User: The target is an Actinomycetes transcriptional regulator, possibly a single domain: MTTSGRPLKDILPNVIHSPIRLSILGVLNQVDQIYFSDLKGLIGVSDAELSRQLRVLEQDHIVAISKRRENRKSVTVVSLTEDGRSRFEDYLSELNTIVNGRL

The starting minibinder is: QRFSLFSIIKKAIAIVAEEEGEEGPDEESIVELAKSEDGEEVARRAARAFRRRLKAKGDEEDEDEEEVEELLEVFYTLFKVFLPLIRFLLQ

Computed backbone of the complex, before any changes:
């Protein structure tokens, strides 16, 4: 049990059950936005896998996916929603409390 | 609160250094580590050190072993992506 009395999986269960999504959220938490291509490189998965994972997070309203034009090219940009950032930061705060309390 | 992940990673690296008989890291040391180390190897060392600390602080019976393993998996995952991310941000 966490110090808050809730298991980590109950705070953000999709994150706990998917290492890929946890990694995505970890990256997105540290930036305002990121190109899909850069995120793919950091996570180390295929286009198809990253697209699938981002779709899951978008459906749960955790991430936002935007298409933009830059130098006459269509690029895809990914960010956390306000709600997604708040939920993930609550999770990190709880994790930090556990780490500081147990270590 | 933008520093929550950094605080967790900094703590993890400090634990590894302590377990290996070294001085704990400052922020400059963490950046230099990110530039020079395989993130996966550092994450594995941190996970081993972290597990030893948790078992040393528990009572003689293992506390919720499943919860400890879940925590270690989360920690390992976040740590593994953190170092490449730092290198990316420093470009």
């Amino acid at each position: 049990m966490t110090t808050s009395g809730r298991p980590l999986k109950d705070i953000l269960p999709n994150v706990i059950h998917s290492p890929i999504r946890l990694s995505i959220l970890g990256v997105l938490n540290q930036v305002d936005q990121i190109y899909f291509s850069d995120l793919k490189g950091l996570i180390g998965v295929s286009d198809a896998e990253l697209s699938r994972q981002l779709r899951v997070l978008e459906q749960d309203h955790i991430v936002a996916i935007s298409k933009r034009r830059e130098n006459r090219k269509s690029v895809t940009v990914v960010s956390l929603t306000e709600d997604g950032r708040s939920r993930f930061e609550d999770y990190l705060s709880e994790l930090n409390t556990i780490v500081n309390g147990r270590l | 609160q933008r520093f929550s992940l950094f605080s967790i990673i900094k703590k993890a690296i400090a634990i590894v250094a302590e377990e290996e008989g070294e001085e704990g890291p400052d922020e400059e040391s963490i950046v230099e580590l990110a530039k020079s180390e395989d993130g996966e190897e550092v994450a594995r060392r941190a996970a081993r050190a972290f597990r030893r600390r948790l078992k040393a602080k528990g009572d003689e019976e293992d506390e919720d072993e499943e919860e400890v393993e879940e925590l270690l998996e989360v920690f390992y995952t976040l740590f593994k992506v953190f170092l490449p991310l730092i290198r990316f941000l420093l470009q």

Where do they meet?

Expert: Binder helix 4 lies along target Leu8, Pro19, Leu22, Ser23 and Val27, while helices 1 and 3 reach the target's C-terminal stretch around Val99 and Leu103. All structures and binding effects here are computed, not measured.

User: What do A12F, V74I and F75Y do together?

Expert: In helix 4, Val74 touches target Leu22 and Tyr91; neither Phe75 nor helix 1's Ala12 has a lasting contact. The candidate is predicted to bind more tightly and becomes the incumbent, the design carried forward. Ile74 meets target His17, Leu22 and Leu95, and Tyr75 reaches Leu95 and Val99. Fuller hydrophobic coverage may explain this, though no mutation is isolated.

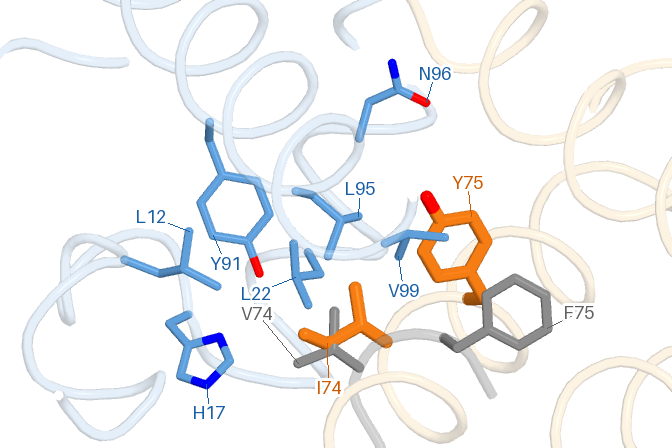
V74I and F75Y, old side chains gray and new orange, with target residues including His17, Leu22, Leu95 and Val99 in blue. Dashes in these pictures mark polar contacts in a single prediction; the text counts only contacts that most of the models share.

User: What about F6Y?

Expert: Phe6, in helix 1, grazes target Gln30. Predicted binding is essentially unchanged, so the incumbent stays. Tyr6 is equally peripheral, and its hydroxyl apparently adds little.

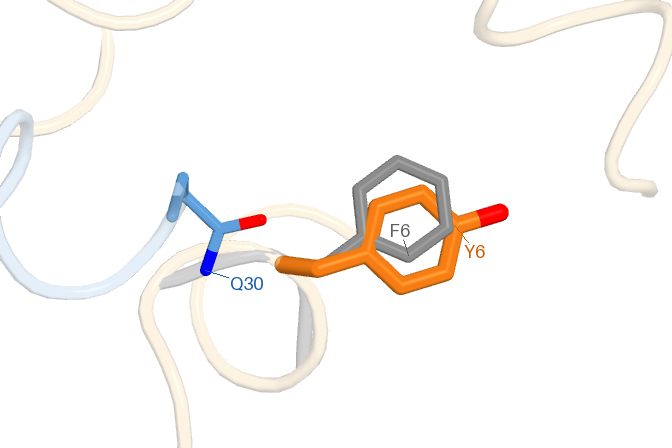
F6Y beside target Gln30.

User: And L5F, I15L and L85R?

Expert: Helix 1's Leu5 rests against target Gly26 and Gln30, with a backbone hydrogen bond to Asn29. Ile15 meets target Leu103, and helix 4's Leu85 covers Val27 and Gln30. Predicted binding is greatly reduced. Phe5 only brushes target Leu92, Arg85 loses Val27, and Leu15 keeps Leu103. A bulky ring and a charge may fit these leucine sites poorly.

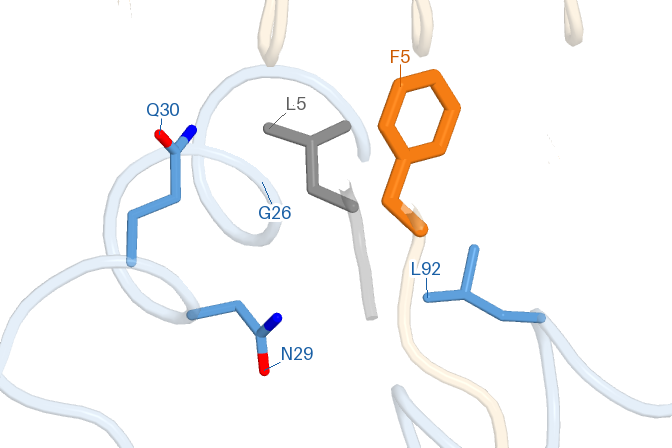
L5F with target Gly26, Asn29, Gln30 and Leu92.

User: How does K57R fare?

Expert: Lys57, in a binder loop, lies against target Arg102 and Leu103. The mutation is predicted to improve binding and joins the incumbent. Arg57 retains only the Arg102 contact, so the contacts leave the gain unexplained.

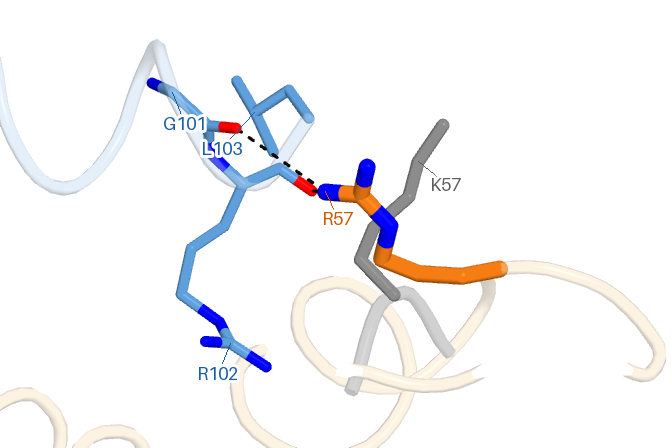
K57R near target Gly101, Arg102 and Leu103.

User: What happens with L85T?

Expert: Leu85 covers target Val27 and Gln30. This candidate is predicted to bind more weakly. Thr85 keeps both partners, but being shorter and more polar, it probably buries them less well.

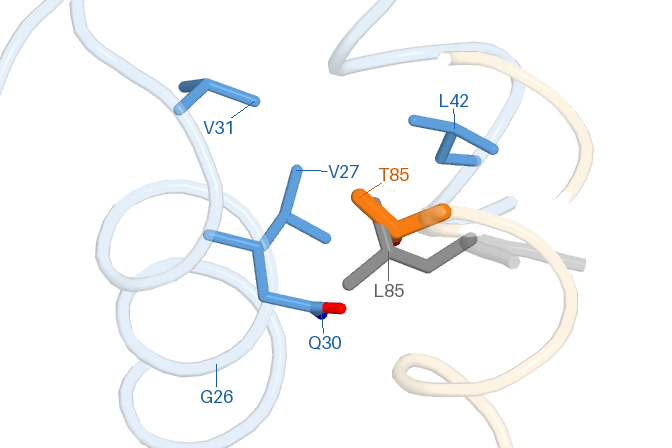
L85T with target Val27 and Gln30.

User: And F50M with E67R?

Expert: Helix 3's Phe50 skims target Val99; helix 4's Glu67 touches Thr2 and forms a salt bridge with Arg102. The result is a predicted loss. Met50 settles against Val99, while Arg67 trades the bridge for a hydrogen bond to target Arg6's backbone. Charge reversal near Arg102 may contribute.

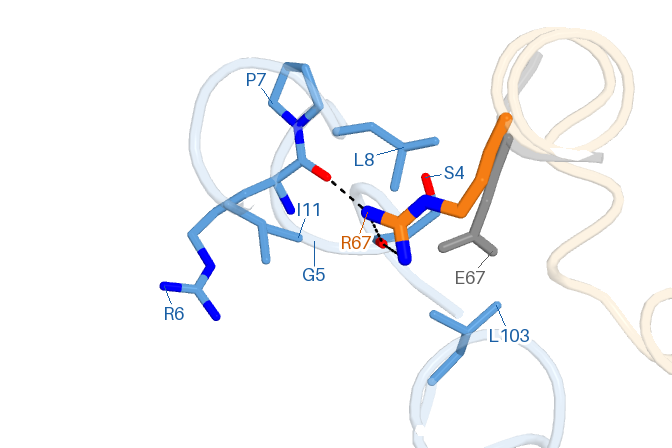
E67R with target Ser4, Arg6 and Leu8.

User: What about R57Q with E67K?

Expert: Both original residues engage target Arg102, Arg57 through packing and Glu67 through charge. The pair is predicted to impair binding. Gln57 makes only glancing contact, and Lys67 turns to target Leu8 and Ser4's backbone. Loosening both holds on Arg102 is a plausible cause.

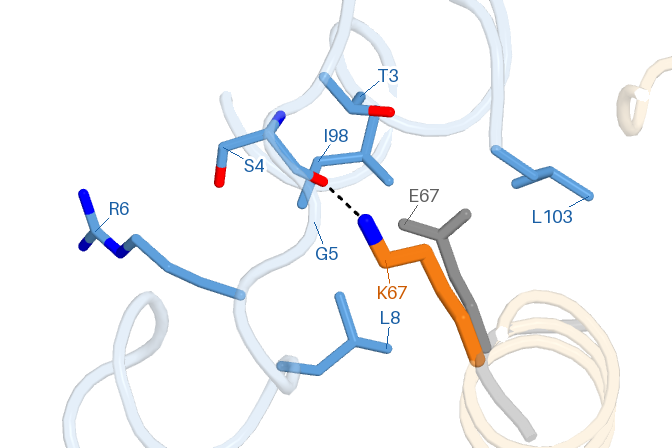
E67K with target Ser4 and Leu8.

User: And F6M, D62T and E67K?

Expert: Phe6 grazes target Gln30, helix 4's Asp62 has no regular partner, and Glu67 pairs with Arg102. Predicted binding is reduced. Met6 and Thr62 stay peripheral, while Lys67 contacts target Leu8 and the backbone of Thr3 and Arg6. Positive charge at binder position 67 is again a suspect, though not isolated.

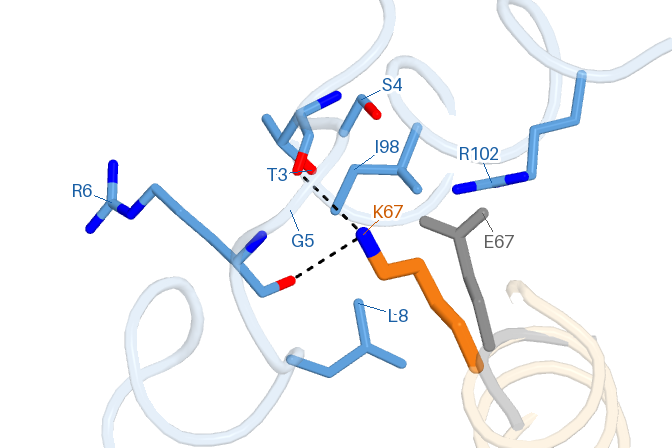
E67K with target Thr3, Arg6, Leu8 and Arg102.

User: How about E67L with V81A?

Expert: Glu67 meets target Thr2 and Arg102; further along helix 4, Val81 sits on Ser23. The candidate is predicted to bind more weakly. Leu67 touches target Leu8, and Ala81 still meets Ser23. The missing salt bridge, alanine's smaller surface, or both could be responsible.

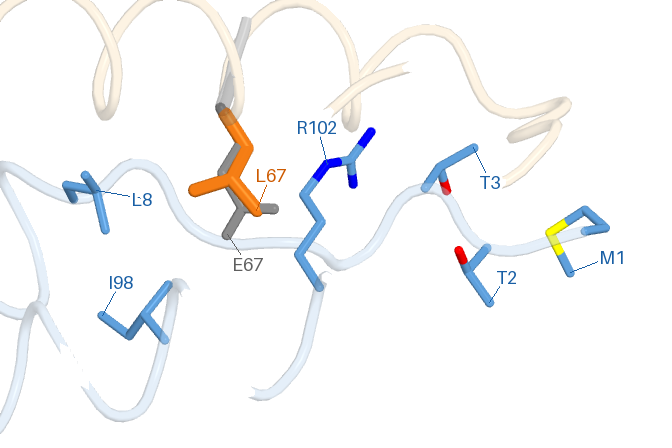
E67L with target Thr2, Leu8 and Arg102.

User: What do I8V and L78I do?

Expert: Helix 1's Ile8 contacts target Leu92, and helix 4's Leu78 contacts Leu22. There is a large predicted loss. Both contacts persist, although binder Leu5 loses its backbone hydrogen bond to target Asn29. That hardly explains the size; side-chain volume and branching may matter for a close fit.

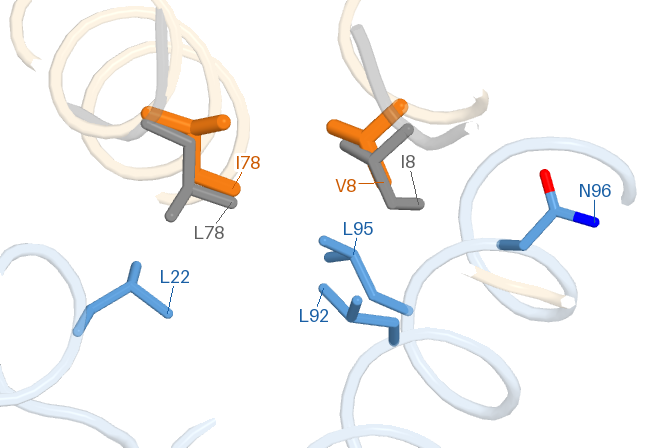
L78I and I8V with target Leu22 and Leu92.

User: And L89K?

Expert: Leu89, near the end of helix 4, lightly touches target Gln30 and Val31. This mutation is predicted to impair binding. Lys89 hydrogen-bonds to Gln30's backbone, which perhaps fails to repay the cost of stripping water from its charge.

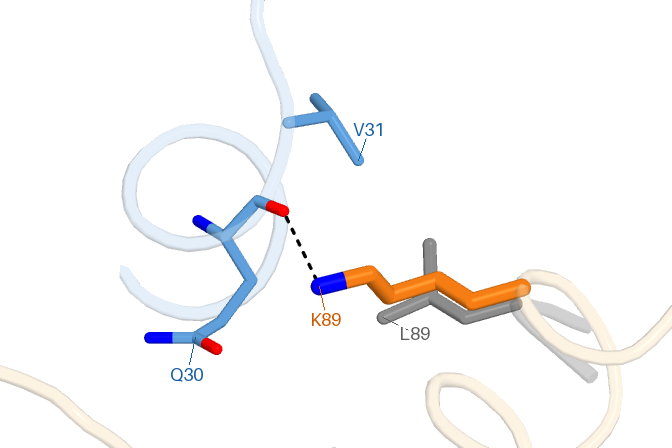
L89K beside target Gln30 and Val31.

User: What about L71W with L78H?

Expert: In helix 4, Leu71 nestles among target Leu8, Ile98 and Val99, and Leu78 meets Leu22. Predicted binding is sharply reduced. The candidate cannot be placed reliably on the target, so its contacts are unknown. Tryptophan may crowd its pocket, and polar histidine may suit Leu22 poorly.

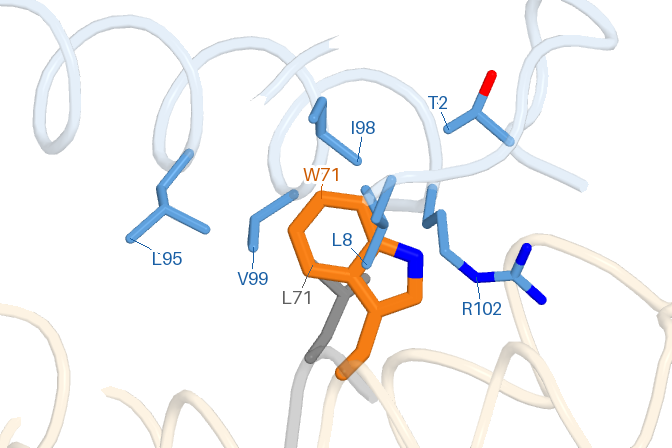
L71W, overlaid on the incumbent's pose, with target Leu8, Ile98 and Val99.

User: And K11N, E60A and D62E?

Expert: Helix 1's Lys11 hydrogen-bonds to target Asn100; loop residue Glu60 and nearby Asp62 lack persistent contacts. The set brings a predicted loss. Asn11 bonds to target Asn96 instead, while the others remain unengaged. Lysine's longer reach may matter, though indirect effects of the other mutations are possible.

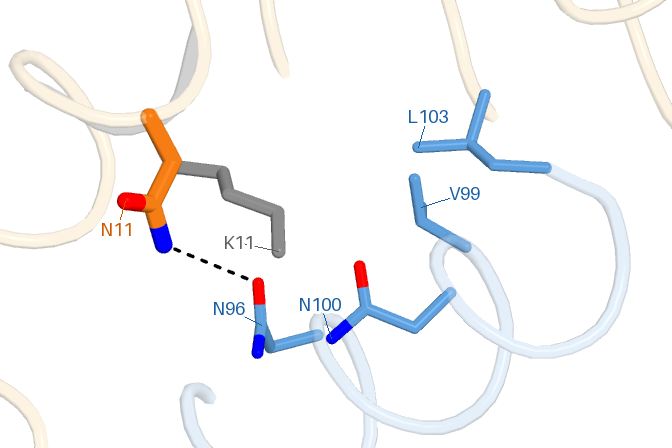
K11N with target Asn96 and Asn100.

User: How do S4T and P84A fare?

Expert: Ser4, just before helix 1, brushes target Asn29, Gln30 and Leu92; helix 4's Pro84 skims Leu42. Predicted binding is improved, making this the incumbent. Thr4 additionally grazes target Glu89, Ala84 still skims Leu42, and binder Phe3 gains a backbone hydrogen bond to target Ser93. Threonine might settle the N-terminus, or removing proline might regularize the helix; their shares cannot be separated.

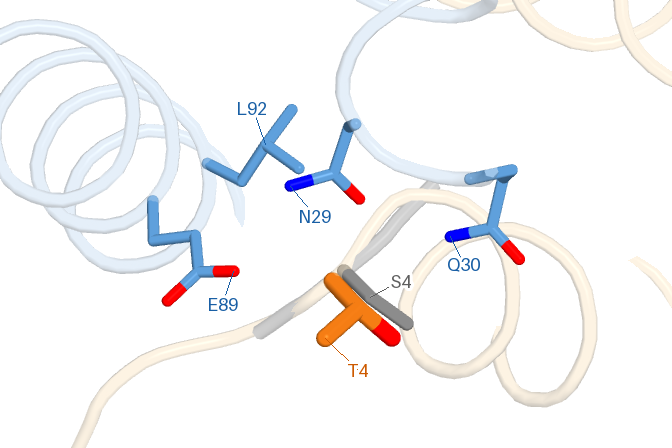
S4T with target Asn29, Gln30, Glu89 and Leu92.

User: What about I8L, F50L and E67L?

Expert: Ile8 now touches target Leu92 and Asn96, Phe50 meets Val99, and Glu67 contacts Thr2, Leu8 and Arg102. Predicted binding is about the same, and the incumbent stands. Binder Leu8 keeps Asn96, Leu50 only brushes Val99, and Leu67 lies against target Leu8 and Arg102. The salt bridge thus seems dispensable here, perhaps offset by nonpolar packing.

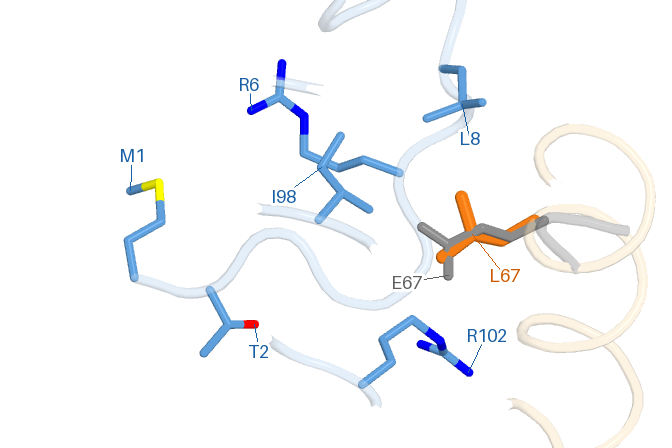
E67L with target Thr2, Leu8 and Arg102.

User: And F50L with T77I?

Expert: Phe50 rests on target Val99, and helix 4's Thr77 on Pro19. The candidate is predicted to bind more weakly. Leu50 loses its contact, while Ile77 keeps Pro19. Lost Val99 packing may contribute, but F50L also appears in the preceding neutral candidate, so T77I may matter too.

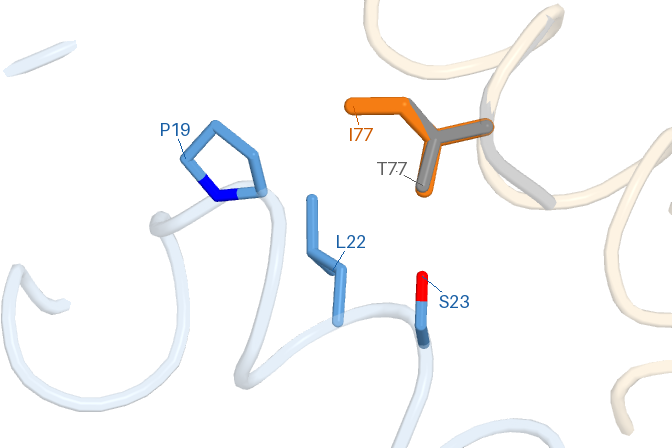
T77I with target Pro19, Leu22 and Ser23.

User: Which design comes out best overall?

Expert: The incumbent carrying S4T, A12F, K57R, V74I, F75Y and P84A is predicted to bind far more tightly than the start, with a confidently modelled interface: QRFTLFSIIKKFIAIVAEEEGEEGPDEESIVELAKSEDGEEVARRAARAFRRRLKARGDEEDEDEEEVEELLEIYYTLFKVFLALIRFLLQ

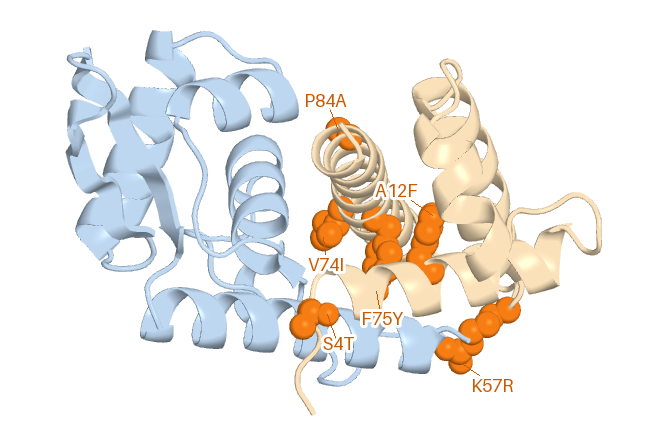
The final complex, target pale blue and binder pale orange, with mutated side chains as orange spheres.

User: What does this target want from a binder?

Expert: The predictions favor a closely fitted, mostly hydrophobic face on helix 4: Leu71 among target Leu8, Ile98 and Val99; Ile74 and Leu78 on Leu22; aromatic Tyr75 over Leu95 and Val99; and Leu85 on Val27. Binder Leu5, Ile8, Thr77 and Val81 extend that packing.

At the rim, they favor Lys11 reaching target Asn96 and Asn100, Arg57 beside the target's C-terminus, and Glu67 opposite Arg102, although leucine at 67 is tolerated in one combination. Thr4 and Ala84 are favored as a pair.

They disfavor threonine at binder position 85 and lysine at 89. Less certainly, because these mutations come in groups, they disfavor positive charge at 67 or 85, bulky rings at 5 or 71, and isoleucine or histidine at 78.